# A minibinder against a Micrococcales single-strand DNA-binding protein

## The starting design and its interface

The starting design was a 94-residue minibinder set against the strands and adjoining loops of a single-strand DNA-binding protein from Micrococcales.

Target sequence: MSAPAPAEAPPDLNEVRLVGRVSGEPAERVLPSGDPIVTLRVVVRRKASTARRNAAPVDTIDVACFSATTRRRAAALTADTVVEVEGSLRRRFFRTAQGAASRYEVEAASVRRVKG

Starting binder sequence: GKSSDRRGQTLEALKKAEKYLEKYEKEFLELAAKNTPKIQIINTKDGPLRAQVYKEKDDDGNEYYDIHVQDKDGASFEVRFPKKIVDEFKKKNQ

Backbone model:
Amino acid sequence: MSAPAPAEAPPDLNEVRLVGRVSGEPAERVLPSGDPIVTLRVVVRRKASTARRNAAPVDTIDVACFSATTRRRAAALTADTVVEVEGSLRRRFFRTAQGAASRYEVEAASVRRVKG
Amino acid sequence: GKSSDRRGQTLEALKKAEKYLEKYEKEFLELAAKNTPKIQIINTKDGPLRAQVYKEKDDDGNEYYDIHVQDKDGASFEVRFPKKIVDEFKKKNQ
């Protein structure tokens, strides 16, 4: 009877879950392929101390929706709607007039309203 | 399958963007200046490029033109111009 093989390194993990408010309006875009996408920004508050920092700082996170389900749900959102987004963190590279640049965004696997 | 690069966001896509900009920057600036909602074509030595232009704002509220491009083989890349660069181009090339 052979011993089991040693445990292998865990598979790569790239998972993001955030809950926040929609900033502005979702944006519908069409790629040159003809494929639609919907993008939105989600504002997530950082924890703040109680005394001096009553206006807590925020992070505004870019979210891109490619699937039909996530696009439909995202397009129905309006400003200040509370949403939960699950997905993966993606680094986008693009060319500017000044040279190469990059930014991070969340590629959504799910988007849904958080009920009050 | 192969990882999806639906918006041309990879380093490979960036290198393609740099290669085309070396020869066709004026054509890209002309597309940004037009800023139409329809897919537009840039004809190059290597075939047509299909381009879609969107006017966007960065986190500081500065406007820029975001150009999504697909070549004849389906490969994608992305080019951005600050609005002030496009405005300067329009003044020089009326």

On binder strand 4, Glu78 and Arg80 formed backbone hydrogen bonds with target Arg95 and rested against target Phe94. Helix 1 covered target Phe93 to Arg95. From the binder's N-terminal loop, Arg6 and Arg7 made salt bridges with target Glu107 and Glu105, respectively, while strands 2 and 3 faced target Arg29 to Ser33.

All structures were computed rather than measured, so every effect on binding is a prediction. Each variant was built on and compared with the reference, meaning the best design up to that point. Residues belong to the binder unless marked as the target's.

## The surroundings of target Arg95 and the N-terminal loop

Variant 1 combined Leu21Tyr in helix 1 with Lys55Leu in strand 2, and predicted affinity rose. Leu21 had touched target Arg95, and the larger tyrosine ring reached target Thr96 as well. Position 55 made no lasting target contact in either form, and Leu14 and Glu18 lost some packing. The ring's extra reach was a plausible cause, although the mutations were not separated. Both were carried forward.

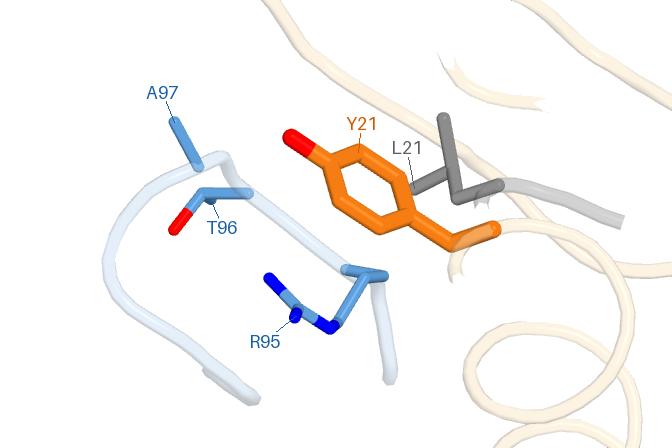
Leu21Tyr is shown beside target Arg95, Thr96 and Ala97, with the old side chain gray, the new one orange and the target residues blue. Dashes in these pictures mark polar contacts in a single prediction; a bond that most other predictions lack is treated as absent in the text.

Variant 2, Arg6Trp in the N-terminal loop, was predicted to weaken binding greatly. Arginine had lain against target Phe66 and paired with target Glu107, whereas tryptophan settled on target Leu31. Gly8 also lost its backbone hydrogen bond to target Phe93. A neutral ring cannot replace a charge pair, which may have helped hold the loop in place.

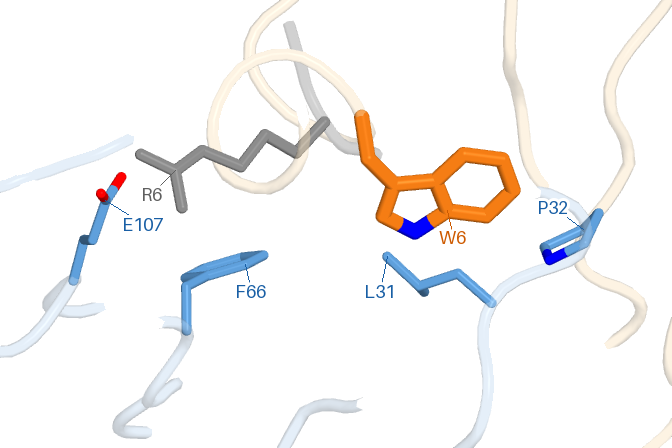
Arg6Trp is shown with target Leu31, Pro32, Phe66 and Glu107.

For variant 3, Val79Ile in strand 4, the predicted effect was positive. Both side chains only grazed target Arg95, but Arg7 now met target Leu31, and Leu14 and Glu18 regained their packing on target Phe94 and Arg95, respectively. The added methyl group may have acted indirectly, by adjusting how the binder sat. This variant became the reference.

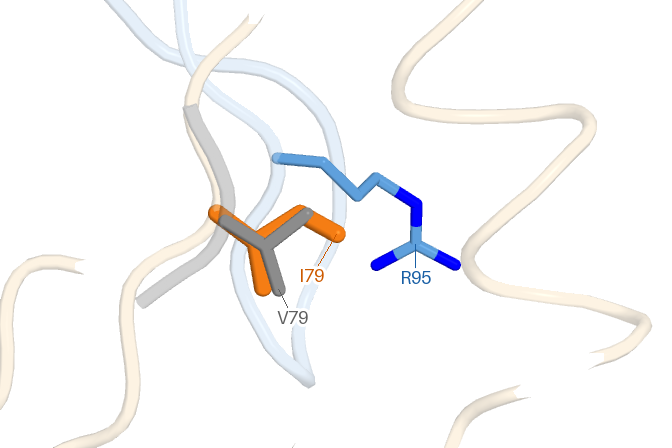
Val79Ile is shown next to target Arg95.

Variant 4 paired Glu18Asp in helix 1 with Glu56Lys in strand 2, and predicted affinity fell sharply. The shorter Asp18 exchanged packing against target Arg95 for a salt bridge to it. Lys56 put a positive charge beside target Arg29, where glutamate had formed a salt bridge. Repulsion was a likely contributor, though its share could not be isolated.

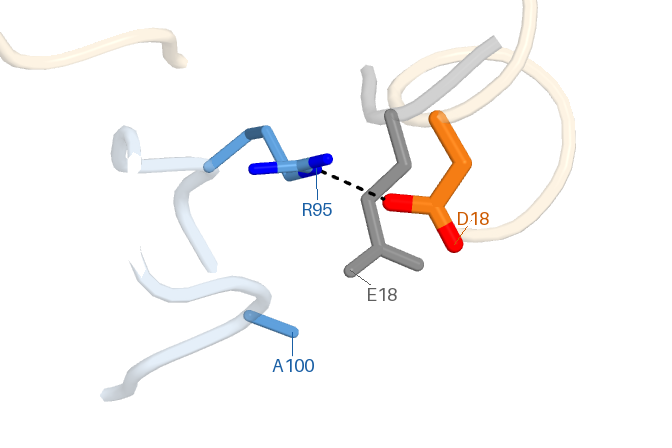
Glu18Asp is shown with target Arg95 and Ala100.

Arg80Phe in strand 4, variant 5, was predicted to be severely damaging. Phenylalanine removed a positive charge near target Arg92 and Arg103, kept the backbone bond, and lay against target Phe94 and Arg103. These apparently favorable contacts did not explain the result. The cost may have arisen elsewhere, since Arg7, Glu18 and Glu78 all lost packing.

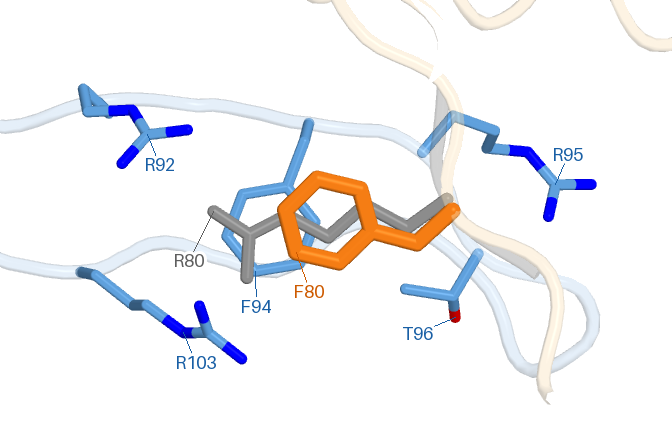
Arg80Phe is shown among target Arg92, Phe94, Arg95 and Arg103.

Variant 6, carrying Arg6Met and the helix 2 mutation Ile85Trp, was expected to be a much weaker binder. Trp85 made fuller contact with target Ala97 than isoleucine had, but Met6 gave up target Phe66 and Glu107 and only brushed target Leu31 and Asp35. Methionine is long and flexible but uncharged, so the result was consistent with a need for the salt bridge.

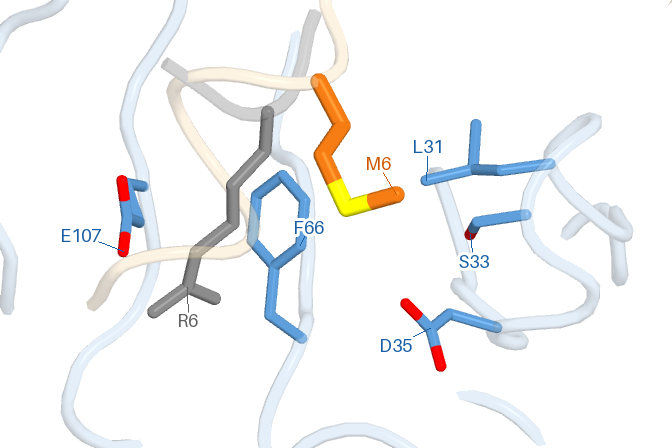
Arg6Met is shown with target Leu31, Asp35, Phe66 and Glu107.

With Tyr21Gln, variant 7, predicted affinity dropped steeply. Glutamine scarcely reached target Arg95 and Thr96, both of which tyrosine had covered. This single mutation suggested that a broad aromatic face suited the site better than a flexible amide.

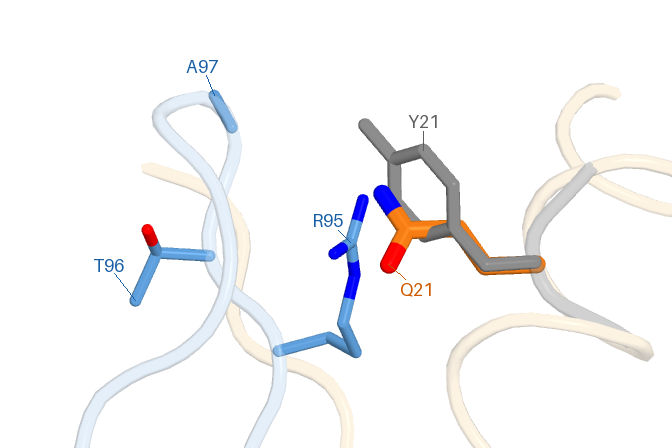
Tyr21Gln is shown beside target Arg95, Thr96 and Ala97.

## Strand 4, helix 1 and the loop near target Arg92

Variant 8 introduced Glu78Ile together with the reversion Ile79Val, and the predicted effect was strongly negative. Ile78 preserved the backbone bond and the contact with target Phe94 but could not form the salt bridge to target Arg92. Asp66 lost its bridge to the same arginine, and Val79 remained at the margin of the interface. Both the missing charge and the reversal of an earlier gain probably contributed.

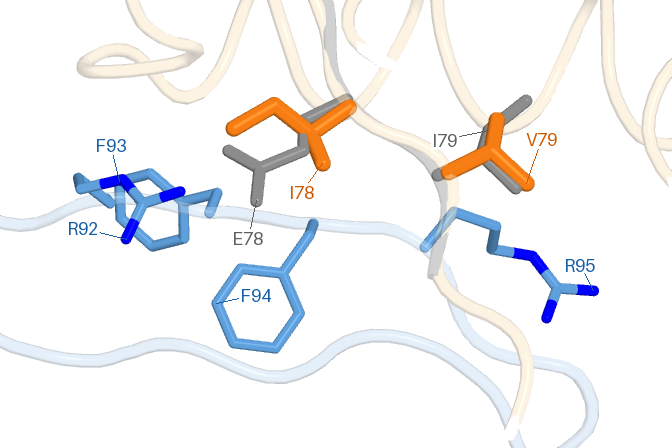
Glu78Ile and Ile79Val are shown along target Arg92, Phe93, Phe94 and Arg95.

In variant 9, Ala17Gln in helix 1 accompanied Glu78Ile, a pair predicted to weaken binding substantially. Gln17 reached target Phe94 and Arg95, where alanine had made little contact, but position 78 again lost its bridge to target Arg92. Around target Phe93, Gln9 gained contacts while Gly8 and Leu11 lost theirs. The added packing apparently could not offset the losses.

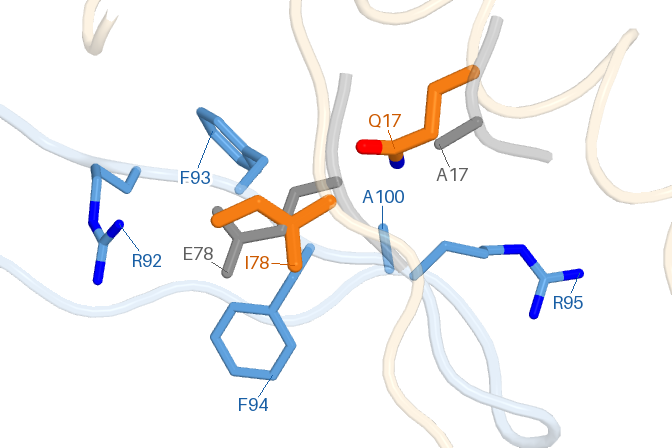
Glu78Ile and Ala17Gln are shown with target Arg92 to Arg95 and Ala100.

Variant 10 joined Asp58Ser in strand 2 to Arg80Lys and was predicted to be highly damaging. Ser58 lost a marginal contact with target Arg41. Lys80 retained the charge, the backbone bond and the packing on target Phe94, while Arg7 and Glu18 lost some packing. These modest changes did not readily account for so large an effect.

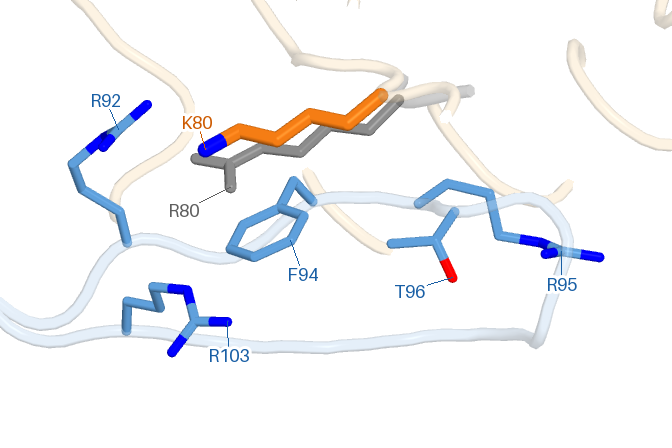
Arg80Lys is shown among target Arg92, Phe94, Arg95 and Arg103.

Variant 11 combined Leu11Ala in helix 1 with Arg80Leu, and predicted affinity fell. Alanine was too short to maintain the contact with target Phe93. Leu80 kept the backbone bond and still touched target Phe94, but Leu14 and Glu78 no longer did. Thinner coverage of these aromatic rings was a possible explanation.

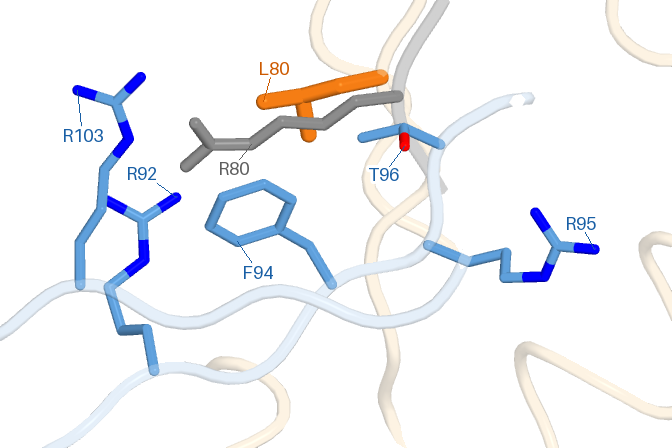
Arg80Leu is shown with target Arg92, Phe94, Arg95 and Arg103.

Arg6Val and the reversion Tyr21Leu made up variant 12, which was expected to be a far weaker binder. Valine lay against target Leu31 and Phe66 but offered no charge to target Glu107, and Leu21 fell short of target Thr96. The Gly8 backbone bond was lost too. The outcome agreed with earlier variants at both positions.

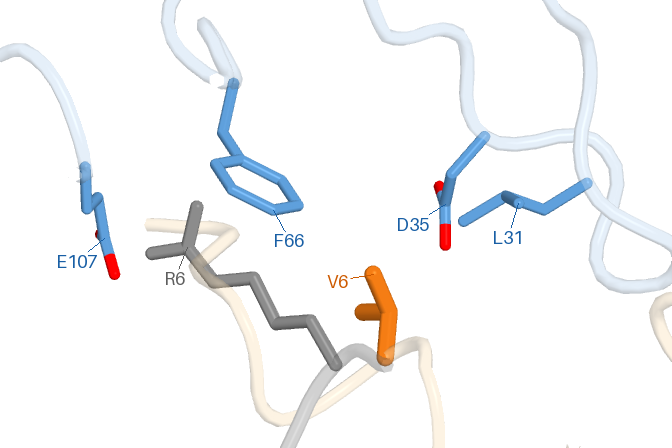
Arg6Val is shown with target Leu31, Asp35, Phe66 and Glu107.

Variant 13, Glu78Trp, had a negative predicted effect. Tryptophan kept the backbone bond and leaned on target Arg92 and Phe94, but the salt bridge was gone. Every replacement tried at position 78 shared that loss, suggesting that target Arg92 was better served by a carboxylate than by nonpolar contact.

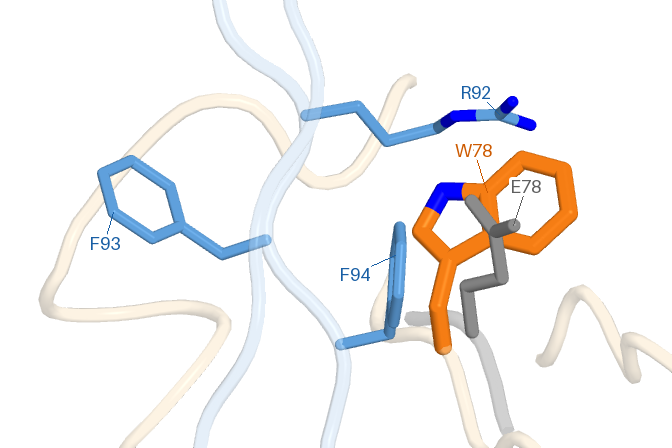
Glu78Trp is shown against target Arg92, Phe93 and Phe94.

Glu18Gln, variant 14, was predicted to weaken binding. Glutamate had rested against target Arg95, whereas the similarly sized glutamine only skimmed target Arg95 and Ala100. Although the reference showed no steady salt bridge here, the negative charge may have kept the side chain near the arginine.

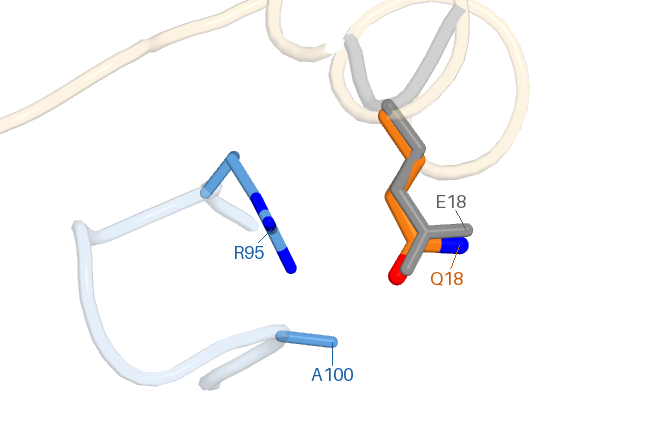
Glu18Gln is shown beside target Arg95 and Ala100.

In variant 15, Arg80Ala, predicted affinity declined. Alanine preserved the backbone bond and some contact with target Phe94, while Arg7 slipped off target Leu31. Removing the positive charge near target Arg92 and Arg103 again brought no net benefit, for reasons the contacts left unclear.

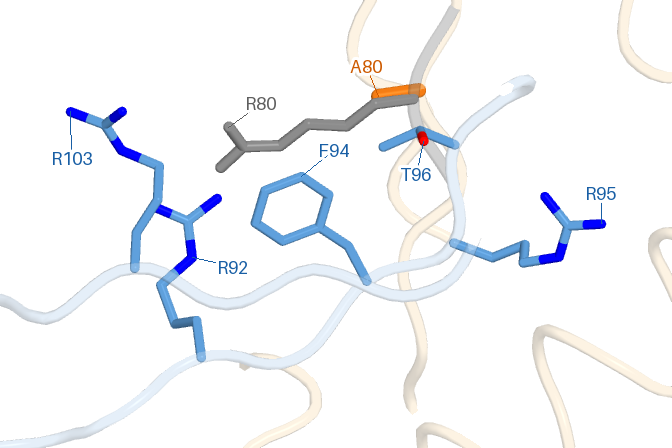
Arg80Ala is shown among target Arg92, Phe94, Arg95 and Arg103.

Variant 16 carried Leu11Ala alone and was predicted to be damaging. Position 11 lost contact with target Phe93, and farther along the helix Leu14 and Glu18 lost their packing on target Phe94 and Arg95. The leucine therefore seemed to help seat helix 1 as well as cover the ring.

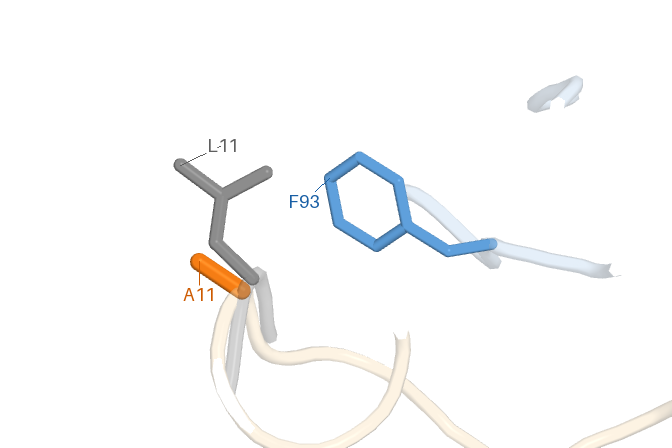
Leu11Ala is shown next to target Phe93.

Variant 17, Arg7Asp with Arg80Leu, was expected to be a weaker binder. Arg7 had stretched across target Leu31, Ile37, Phe66 and Arg92 and paired with target Glu105. The short, acidic aspartate held none of these contacts, while Leu80 kept its backbone bond and its contact with target Phe94. Gln9 replaced Gly8 in bonding to the backbone of target Phe93, which perhaps cushioned the loss.

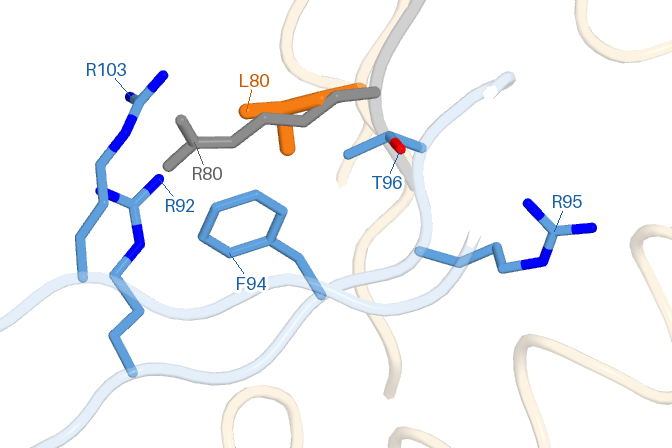
Arg80Leu is shown near target Arg92, Phe94, Thr96 and Arg103.

## Strands 2 and 3 against target Arg29 to Pro32

Variant 18 combined Tyr54Gln in strand 2 with His68Met in strand 3 and was predicted to strengthen binding. Gln54 stayed against target Arg29 but lacked tyrosine's hydrogen bond to the backbone of target Val30. Met68, like histidine, touched target Pro32, and nearby Gln52 gained hydrogen bonds to target Arg29. The smaller residue at 54 may have made room for those bonds, or methionine may have better suited the nonpolar proline ring. Both mutations entered the reference.

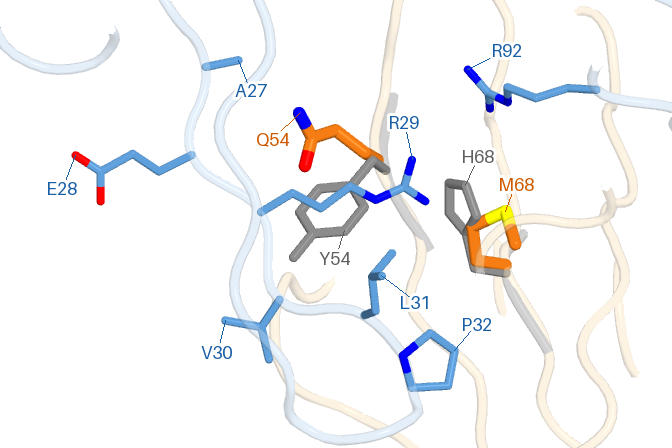
His68Met and Tyr54Gln are shown with target Ala27 to Pro32 and Arg92.

Gln52Ile and Val53Trp in strand 2, variant 19, were predicted to be tolerated, with affinity about unchanged. Ile52 still touched target Val30 and Pro32, but both it and Asp66 lost their polar bonds to target Arg29. Trp53 made no lasting contact, where valine had grazed that arginine. Those bonds were either dispensable or compensated in a way the contacts did not reveal. The reference was retained.

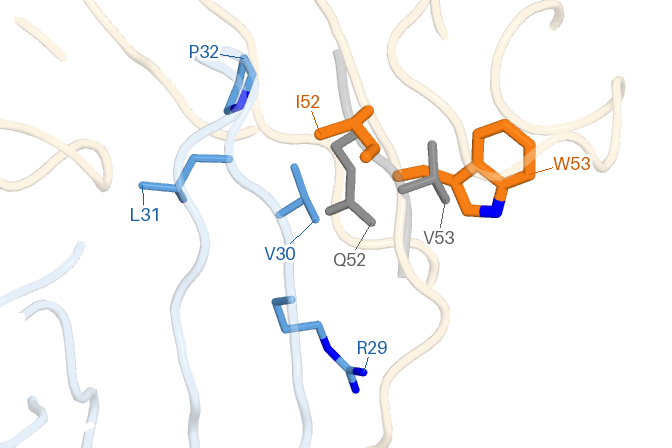
Gln52Ile and Val53Trp are shown with target Arg29, Val30, Leu31 and Pro32.

## The interface as a whole

The best design overall was variant 18, which carried Leu21Tyr, Tyr54Gln, Lys55Leu, His68Met and Val79Ile. It was expected to be a much stronger binder than the starting design, and its interface was modelled with confidence.

Final binder sequence: GKSSDRRGQTLEALKKAEKYYEKYEKEFLELAAKNTPKIQIINTKDGPLRAQVQLEKDDDGNEYYDIMVQDKDGASFEIRFPKKIVDEFKKKNQ

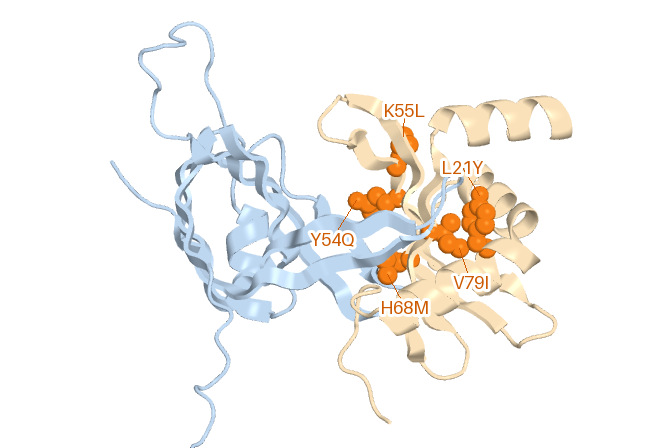
The whole final complex is shown with the target pale blue, the binder pale orange and the side chains that differ from the start as orange spheres.

The predictions favored a binder that bonded strand 4 to the backbone of target Arg95 and covered the surrounding side chains with helix 1. That meant a sizeable aliphatic residue such as Leu11 on target Phe93, Glu18 beside target Arg95, and an aromatic Tyr21 over target Arg95 and Thr96. Isoleucine was preferred to valine at 79 despite little direct contact. Gln54 and Met68 were favored as a pair against target Arg29 and Pro32.

The predictions also favored matched charges, most clearly Arg6 with target Glu107 and Glu78 with target Arg92. Support for Arg7 with target Glu105, and for Glu56 with target Arg29, came only from paired mutations. Arginine remained the preferred residue at 80 despite its positively charged neighbors. The changes to avoid were trading those salt bridges for hydrophobic bulk, reversing their charges, shrinking the side chains at 11 or 21, and replacing Arg80 merely because it looked repulsive.